The target was the phosphocarrier protein HPr from Streptomycetaceae: MAETTVTIASPGGLRVRPASRIVQEAKGYVSDIRFLVDGKEASAKSLFSLQMLEMSHGKEIVIVANGHDEQTAVEAMAKLVESVVV

The starting binder was a nanobody: QLQLVESGGGLVQAGGSLRLSCTASGSTDEMGWFRQGPGKEREFVAYITGSGGSTYYADSVKGRFTISRDNAKNTLYLQMNSLKSEDTAVYYCAAEVGEDYVKNVWGKGTRVTVSS

Predicted starting complex, target first:
Amino acid sequence: MAETTVTIASPGGLRVRPASRIVQEAKGYVSDIRFLVDGKEASAKSLFSLQMLEMSHGKEIVIVANGHDEQTAVEAMAKLVESVVV
Amino acid sequence: QLQLVESGGGLVQAGGSLRLSCTASGSTDEMGWFRQGPGKEREFVAYITGSGGSTYYADSVKGRFTISRDNAKNTLYLQMNSLKSEDTAVYYCAAEVGEDYVKNVWGKGTRVTVSS
């Protein structure tokens, strides 16, 4: 299991379009990848599940990956989240 | 190639009701509704599992909207009650197909206008 925490810098948060990009990238990894926000969790591979998280500007996301590529997966997800600027 | 076609949009007075339908050209996994109001970004409304056993709603519509599906007809529904002017939007049906699908499939949308 690998874990990292990232703060949402995007002023508009991670709404439908950024969440769709997260899902697309996450599906490239074998590991199970989860986002945790305010005590709720969702699979990073499900756009619908991610909509249940309040991923607004300034919120912290705990990214957890479990599997063969877990370390690479958490690093890639954190970088992707930090790259969103909308 | 899966296709989604929405229908049931229209003009309705505040406090009124509408039922949206979305017919899929084949079997789907999870299905849901998103909407985009004038000058706003697309936002989540509701989704339902492939079995239809679990439903999930955005806080802004909870208690007013009901999502359901008829898998025999490949059709998704959104019953919208107690409509408000802020519900005015183009409503989009979306579906997720298999774990290997890299993007959701989207419909073209149906317009809902709620007049005060």

The site was a mostly helical patch of HPr, with hydrophobic V16, L47, F48 and M52 bordered by polar K27, S46 and Q51. The nanobody's F34, F44, Y47 and Y56 covered much of it, helped by E30 and, around the CDR3 loop, by E96, Y101, N104 and W106. Numbering is sequential along each chain and follows no antibody scheme.

All structures and outcomes here were computed, not measured. Each round made substitutions in the best nanobody so far, called the parent.

## Round 1: G32K + Y56N

G32K + Y56N had a strongly negative predicted effect. In the parent, G32 just grazed HPr's F48, and Y56 rested on HPr's M52. The variant could not be placed reliably on the target. Lysine may have crowded F48, or asparagine may have covered M52 poorly, but the two effects could not be separated.

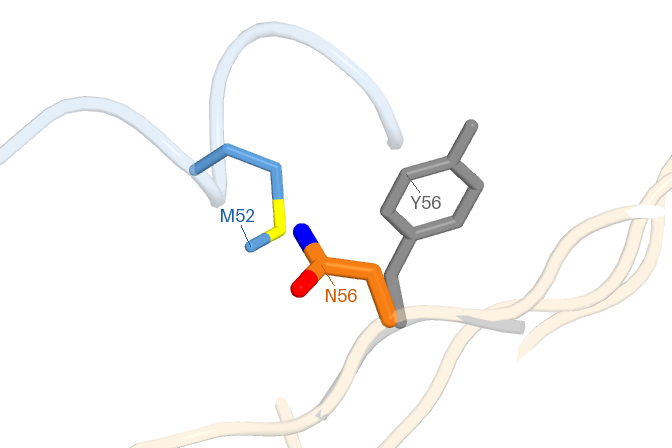
Y56N laid onto the parent's pose, with the old side chain gray, the new one orange and HPr's M52 blue. Throughout, dashed lines are the polar contacts of just the one model drawn; the text follows the consensus of the predictions, so the two can differ.

## Round 2: E96P + E99R

For E96P + E99R, the predicted effect was large and negative. Within CDR3, E96 had leaned on the target's F48, while E99 hardly reached its K27. No dependable complex emerged afterward. Proline removes a carboxylate and constrains the backbone, so it plausibly disturbed the loop where it met HPr.

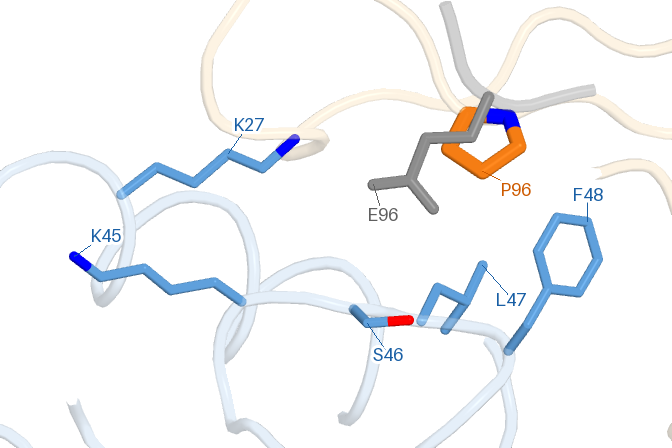
E96P on the parent's pose, with HPr's K27, K45, S46, L47 and F48.

## Round 3: A94G + N104G

A94G + N104G came out sharply negative in the prediction. At opposite ends of CDR3, A94 had brushed HPr's F48 and N104 had lain against its L47. The variant's position was uncertain. Two glycines would take away packing surface and could also loosen the base of the loop.

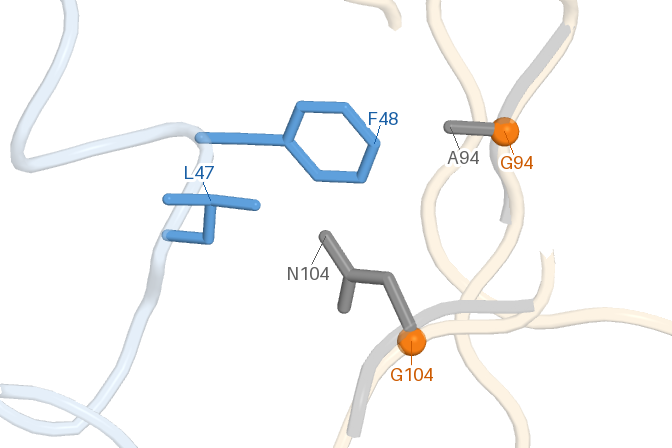
A94G + N104G on the parent's pose, beside HPr's L47 and F48.

## Round 4: G32E + A94Y

The predicted effect of G32E + A94Y was strongly negative. Two tiny residues at the edge of the target's F48 both grew, and no convincing binding arrangement remained. Burying a charge next to an aromatic ring is generally costly, although the tyrosine's bulk or hydroxyl could also have been responsible.

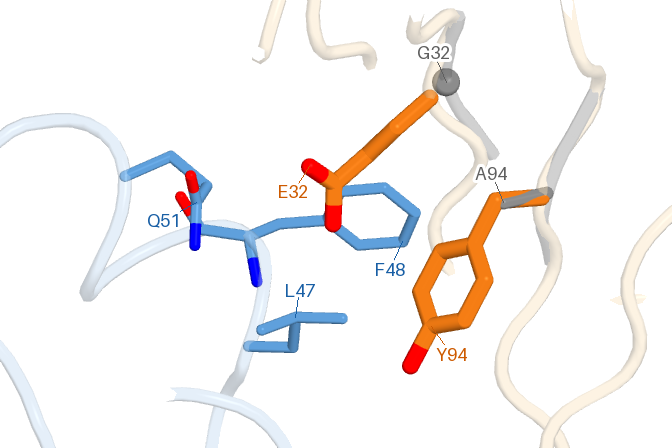
G32E + A94Y on the parent's pose, with HPr's L47, F48 and Q51.

## Round 5: T49S + E96L + N104D

With T49S + E96L + N104D, the predicted effect was negative. The parent's T49 had no consistent partner, whereas E96 met HPr's F48 and N104 met its L47. Leucine might seem a natural neighbor for phenylalanine, but this variant gave no trustworthy complex from which to assign blame. The starting design remained the parent.

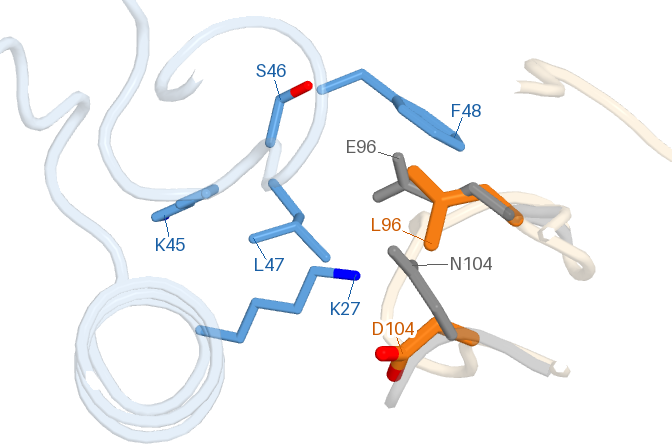
E96L + N104D on the parent's pose, with HPr's K27, K45, S46, L47 and F48.

## Round 6: D100R + K103T

D100R + K103T had a positive predicted effect and was carried forward. Position 100 made no lasting contact before or after, and T103 only skimmed HPr's K27.

The larger changes lay elsewhere. The nanobody's E96 gained hydrogen bonds to the target's S46 and F48 backbone. The backbone hydrogen bond to K27 passed from the nanobody's Y101 to V102, and W106 left HPr's V16. Perhaps CDR3 settled differently, or removing a lysine near K27 eased charge repulsion.

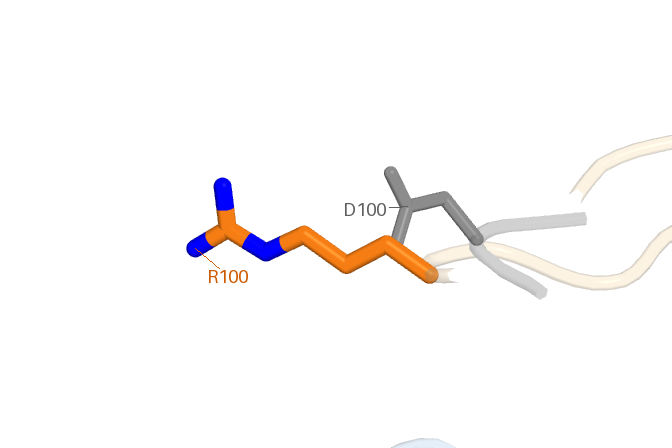
D100R with the old binder laid onto the new pose, and no HPr residue close enough to draw.

## Round 7: G32V + E96M + N104G

The prediction for G32V + E96M + N104G was heavily negative. The parent's E96 hydrogen-bonded to HPr's S46 and the backbone of L47 and F48, where a helix begins. Exposed backbone NH groups at such a spot suit a carboxylate, which methionine cannot mimic. Valine also added bulk near F48, and glycine removed a side chain from against L47. With no reliable complex, all three remained suspects.

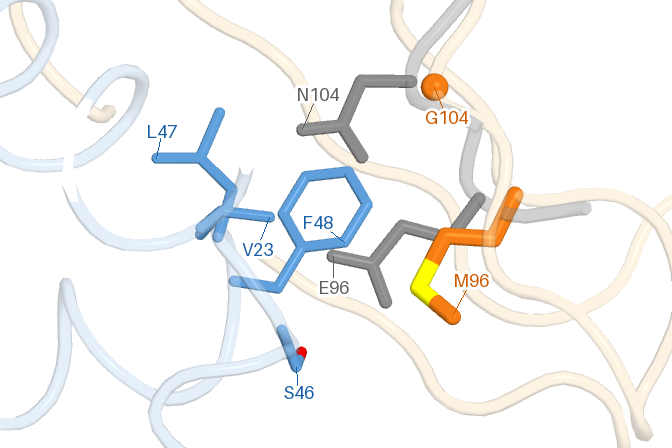
E96M + N104G on the parent's pose, with HPr's V23, S46, L47 and F48.

## Round 8: G32Y + T103I

G32Y + T103I produced a large negative predicted effect. G32 and T103 had been in only glancing contact with the target's F48 and K27, respectively, and the variant found no clear placement. Every replacement of G32 had now fared badly, always alongside other substitutions. One reading is that glycine left room for F48.

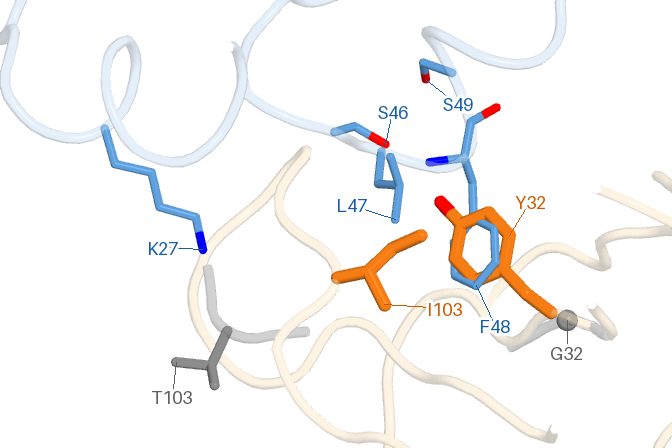
G32Y + T103I on the parent's pose, with HPr's K27, S46, L47, F48 and S49.

## Round 9: Y47F + T103H

Y47F + T103H was about neutral in the prediction, so the parent stayed. F47 covered HPr's F48 and M52 as tyrosine had, suggesting that the ring mattered more than its hydroxyl. Histidine at 103, like threonine, sat at the fringe of the target's K27.

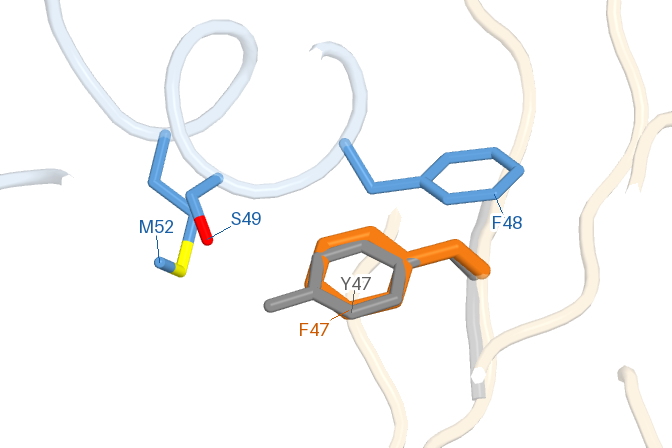
Y47F beside HPr's F48, S49 and M52.

## Round 10: M31F + Y47V

The predicted effect of M31F + Y47V was negative. V47 still met HPr's F48 but no longer reached M52, which also lost its contact with the nanobody's F44. Position 31 only brushed F48 with either side chain. Valine was probably too short to span both target residues, though M31F may have contributed.

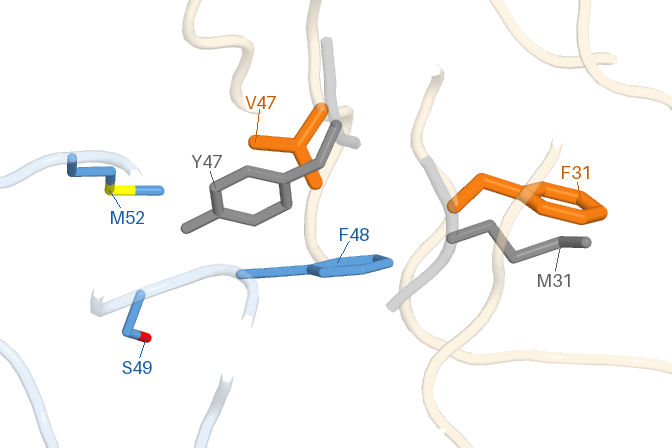
M31F + Y47V with HPr's F48, S49 and M52.

## Round 11: E96F + N104Q

E96F + N104Q proved strongly negative in the prediction. The variant could not be positioned with confidence. Phenylalanine has no way to reproduce E96's side-chain hydrogen bonds around the target's S46, a likely cost, while glutamine lengthened a residue that had already reached HPr's L47.

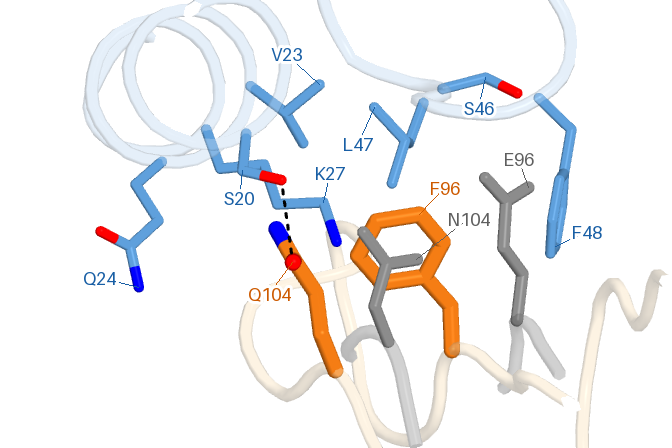
E96F + N104Q with HPr's S20, V23, Q24, K27, S46, L47 and F48.

## Round 12: E99R + Y101N

For E99R + Y101N, the predicted effect was positive, and this variant became the parent. Neither CDR3 position held a stable contact with HPr before or after, so the contacts did not explain the gain. E99R had also appeared in round 2, which made proline the likelier cause of that loss.

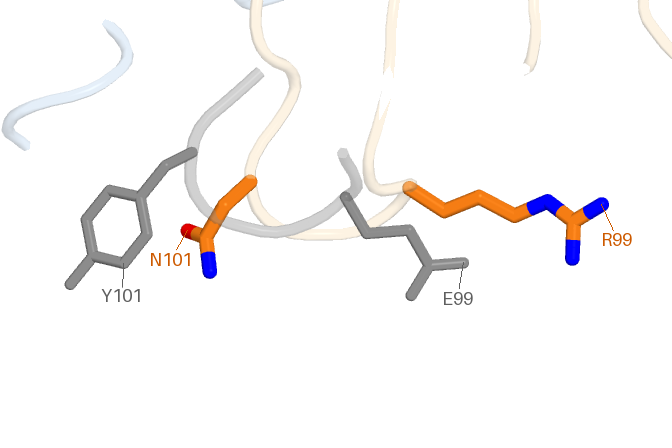
E99R + Y101N, with no HPr residue near enough to show.

## Round 13: G53S + E96P

G53S + E96P had a large negative predicted effect. G53, in CDR2, had no regular target contact, but E96 had both packed and hydrogen-bonded at the helix start beside HPr's S46. No reliable complex formed in the model, most plausibly because proline gave up those hydrogen bonds.

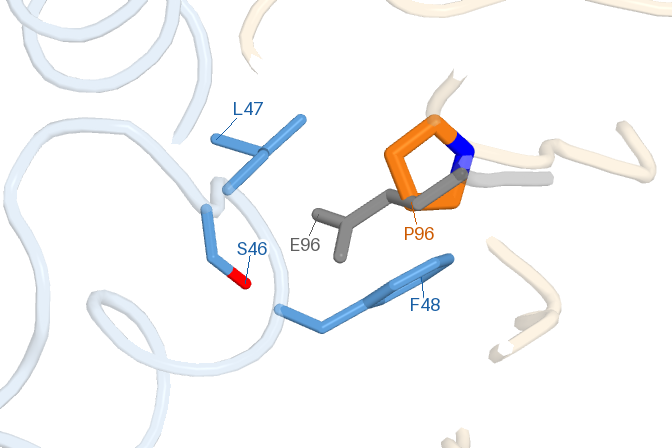
E96P on the parent's pose, beside HPr's S46, L47 and F48.

## Round 14: E30A + A94F + N104D

E30A + A94F + N104D had a large positive predicted effect, and all three were carried forward. A30 kept the contact that E30 had made with HPr's F48. Where A94 had met only F48, F94 lay against the target's L47 as well, apparently filling out the hydrophobic center.

N104 had by now been only loosely near HPr's V23, K27 and L47, whereas D104 formed a salt bridge with K27. N104D had also been part of round 5's unfavorable combination, where the different parent or the loss of E96 may have masked its value.

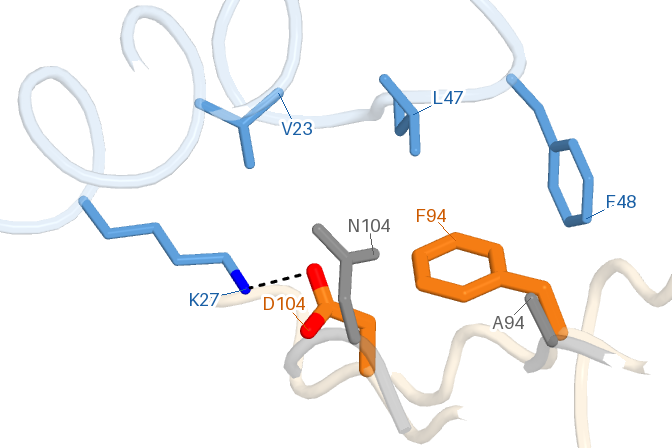
A94F + N104D with HPr's V23, K27, L47 and F48.

## Round 15: F94A + T103K

The predicted effect of F94A + T103K was steeply negative. Alanine retained HPr's F48 but lost L47, and position 103 had no steady partner either way. The nanobody shifted: A30 left the target's F48, and F34 left its V16 and L47. New contacts from Y47 to HPr's S49 and from Y56 to HPr's K40 did not compensate. The F94 ring probably helped seat the binder, though lysine may have shared the blame.

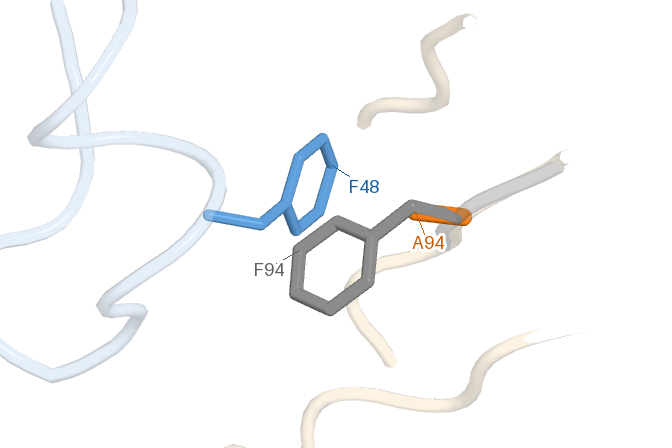
F94A beside HPr's F48, with the old binder laid onto the new pose.

## Round 16: T103K + D104N

T103K + D104N gave a negative predicted effect. The salt bridge to HPr's K27 disappeared, leaving N104 in faint contact with the target's V23 and K27, while K103 came just within reach of K27. Removing an acid and adding a base beside a target lysine would both be expected to weaken attraction, and neither was tested alone.

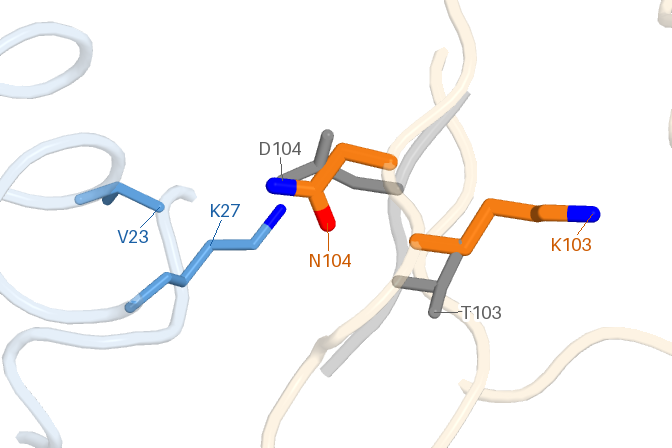
T103K + D104N with HPr's V23 and K27.

## Round 17: V102D + T103Q

With V102D + T103Q, the predicted effect was essentially nil, and the parent was kept. V102's backbone hydrogen bond to HPr's K27 gave way to a marginal contact from D102, and position 103 stayed unengaged. The extra acid made no salt bridge, suggesting that a charge needs suitable geometry as well as proximity.

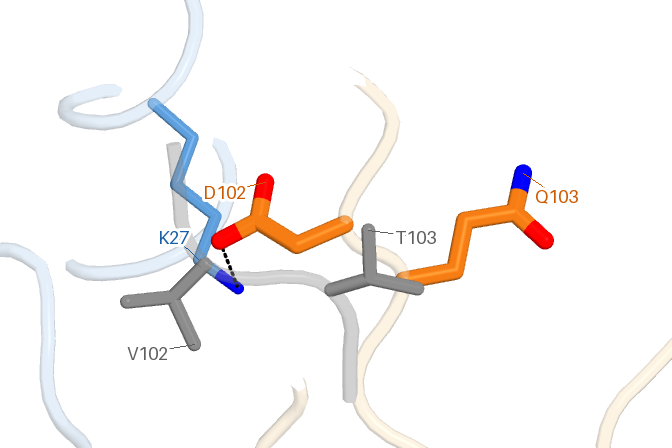
V102D + T103Q near HPr's K27, with the old binder laid onto the new pose.

## Round 18: E96L + V102I

E96L + V102I was strongly negative in its predicted effect. Leucine still touched HPr's F48 but lost the hydrogen bonds to S46 and the backbone of L47 and F48. The nanobody moved, with I102 bonding to the target's S43 in place of K27, N101 reaching its V30 and D32, and E41 meeting its R17.

Meanwhile, the binder's F34, F44 and Y56 lost HPr's V16, Q51 and M52, respectively. Since valine to isoleucine is a mild change, the likelier explanation was that E96 had held the interface in register.

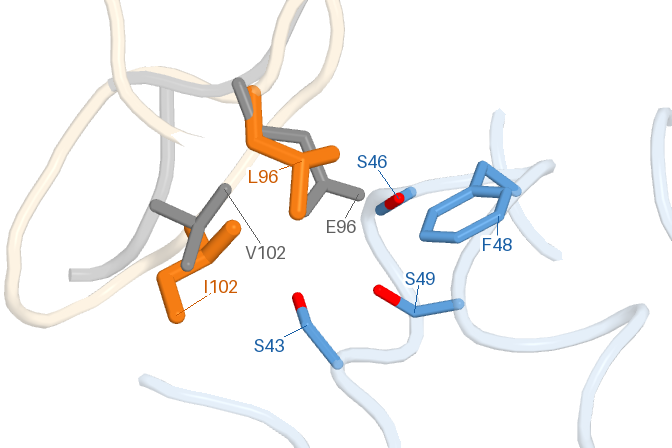
E96L + V102I with HPr's S43, S46, F48 and S49, the old binder laid onto the new pose.

## The resulting design

The best design came from round 14 and was predicted to be far better than the start, with a confidently modelled interface. It carried E30A + A94F + E99R + D100R + Y101N + K103T + N104D.

Its sequence was: QLQLVESGGGLVQAGGSLRLSCTASGSTDAMGWFRQGPGKEREFVAYITGSGGSTYYADSVKGRFTISRDNAKNTLYLQMNSLKSEDTAVYYCFAEVGRRNVTDVWGKGTRVTVSS

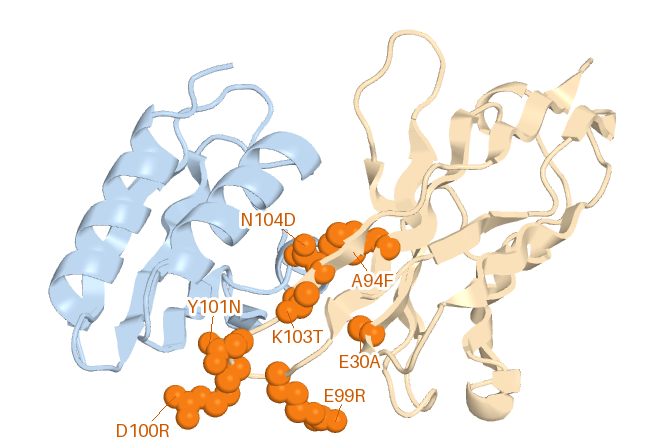
The whole final complex, with HPr pale blue, the nanobody pale orange and side chains that differ from the start as orange spheres.

## What HPr wants from a binder

The predictions favored an aromatic surface over HPr's L47, F48 and M52, supplied by the nanobody's F34, F44, Y47, Y56, F94 and W106. Either tyrosine or phenylalanine served at binder position 47, and phenylalanine at 94 belonged to the largest gain.

Around that core, they favored well-placed acids: the binder's E96 at the helix start beside HPr's S46, and D104 opposite HPr's K27, which also bonded to the binder's V102 backbone. The final model paired the nanobody's E41 with the target's R17 too, although E41 was never varied.

The predictions argued against replacing the binder's E96 with proline or a hydrophobic residue, adding a side chain at G32, shrinking the rings at 47 or 94, and restoring lysine at 103. Because substitutions always came in groups, each of these preferences remains an inference. Together they point to a binder that leaves room for HPr's F48, surrounds it with rings, and meets the polar rim with carboxylates.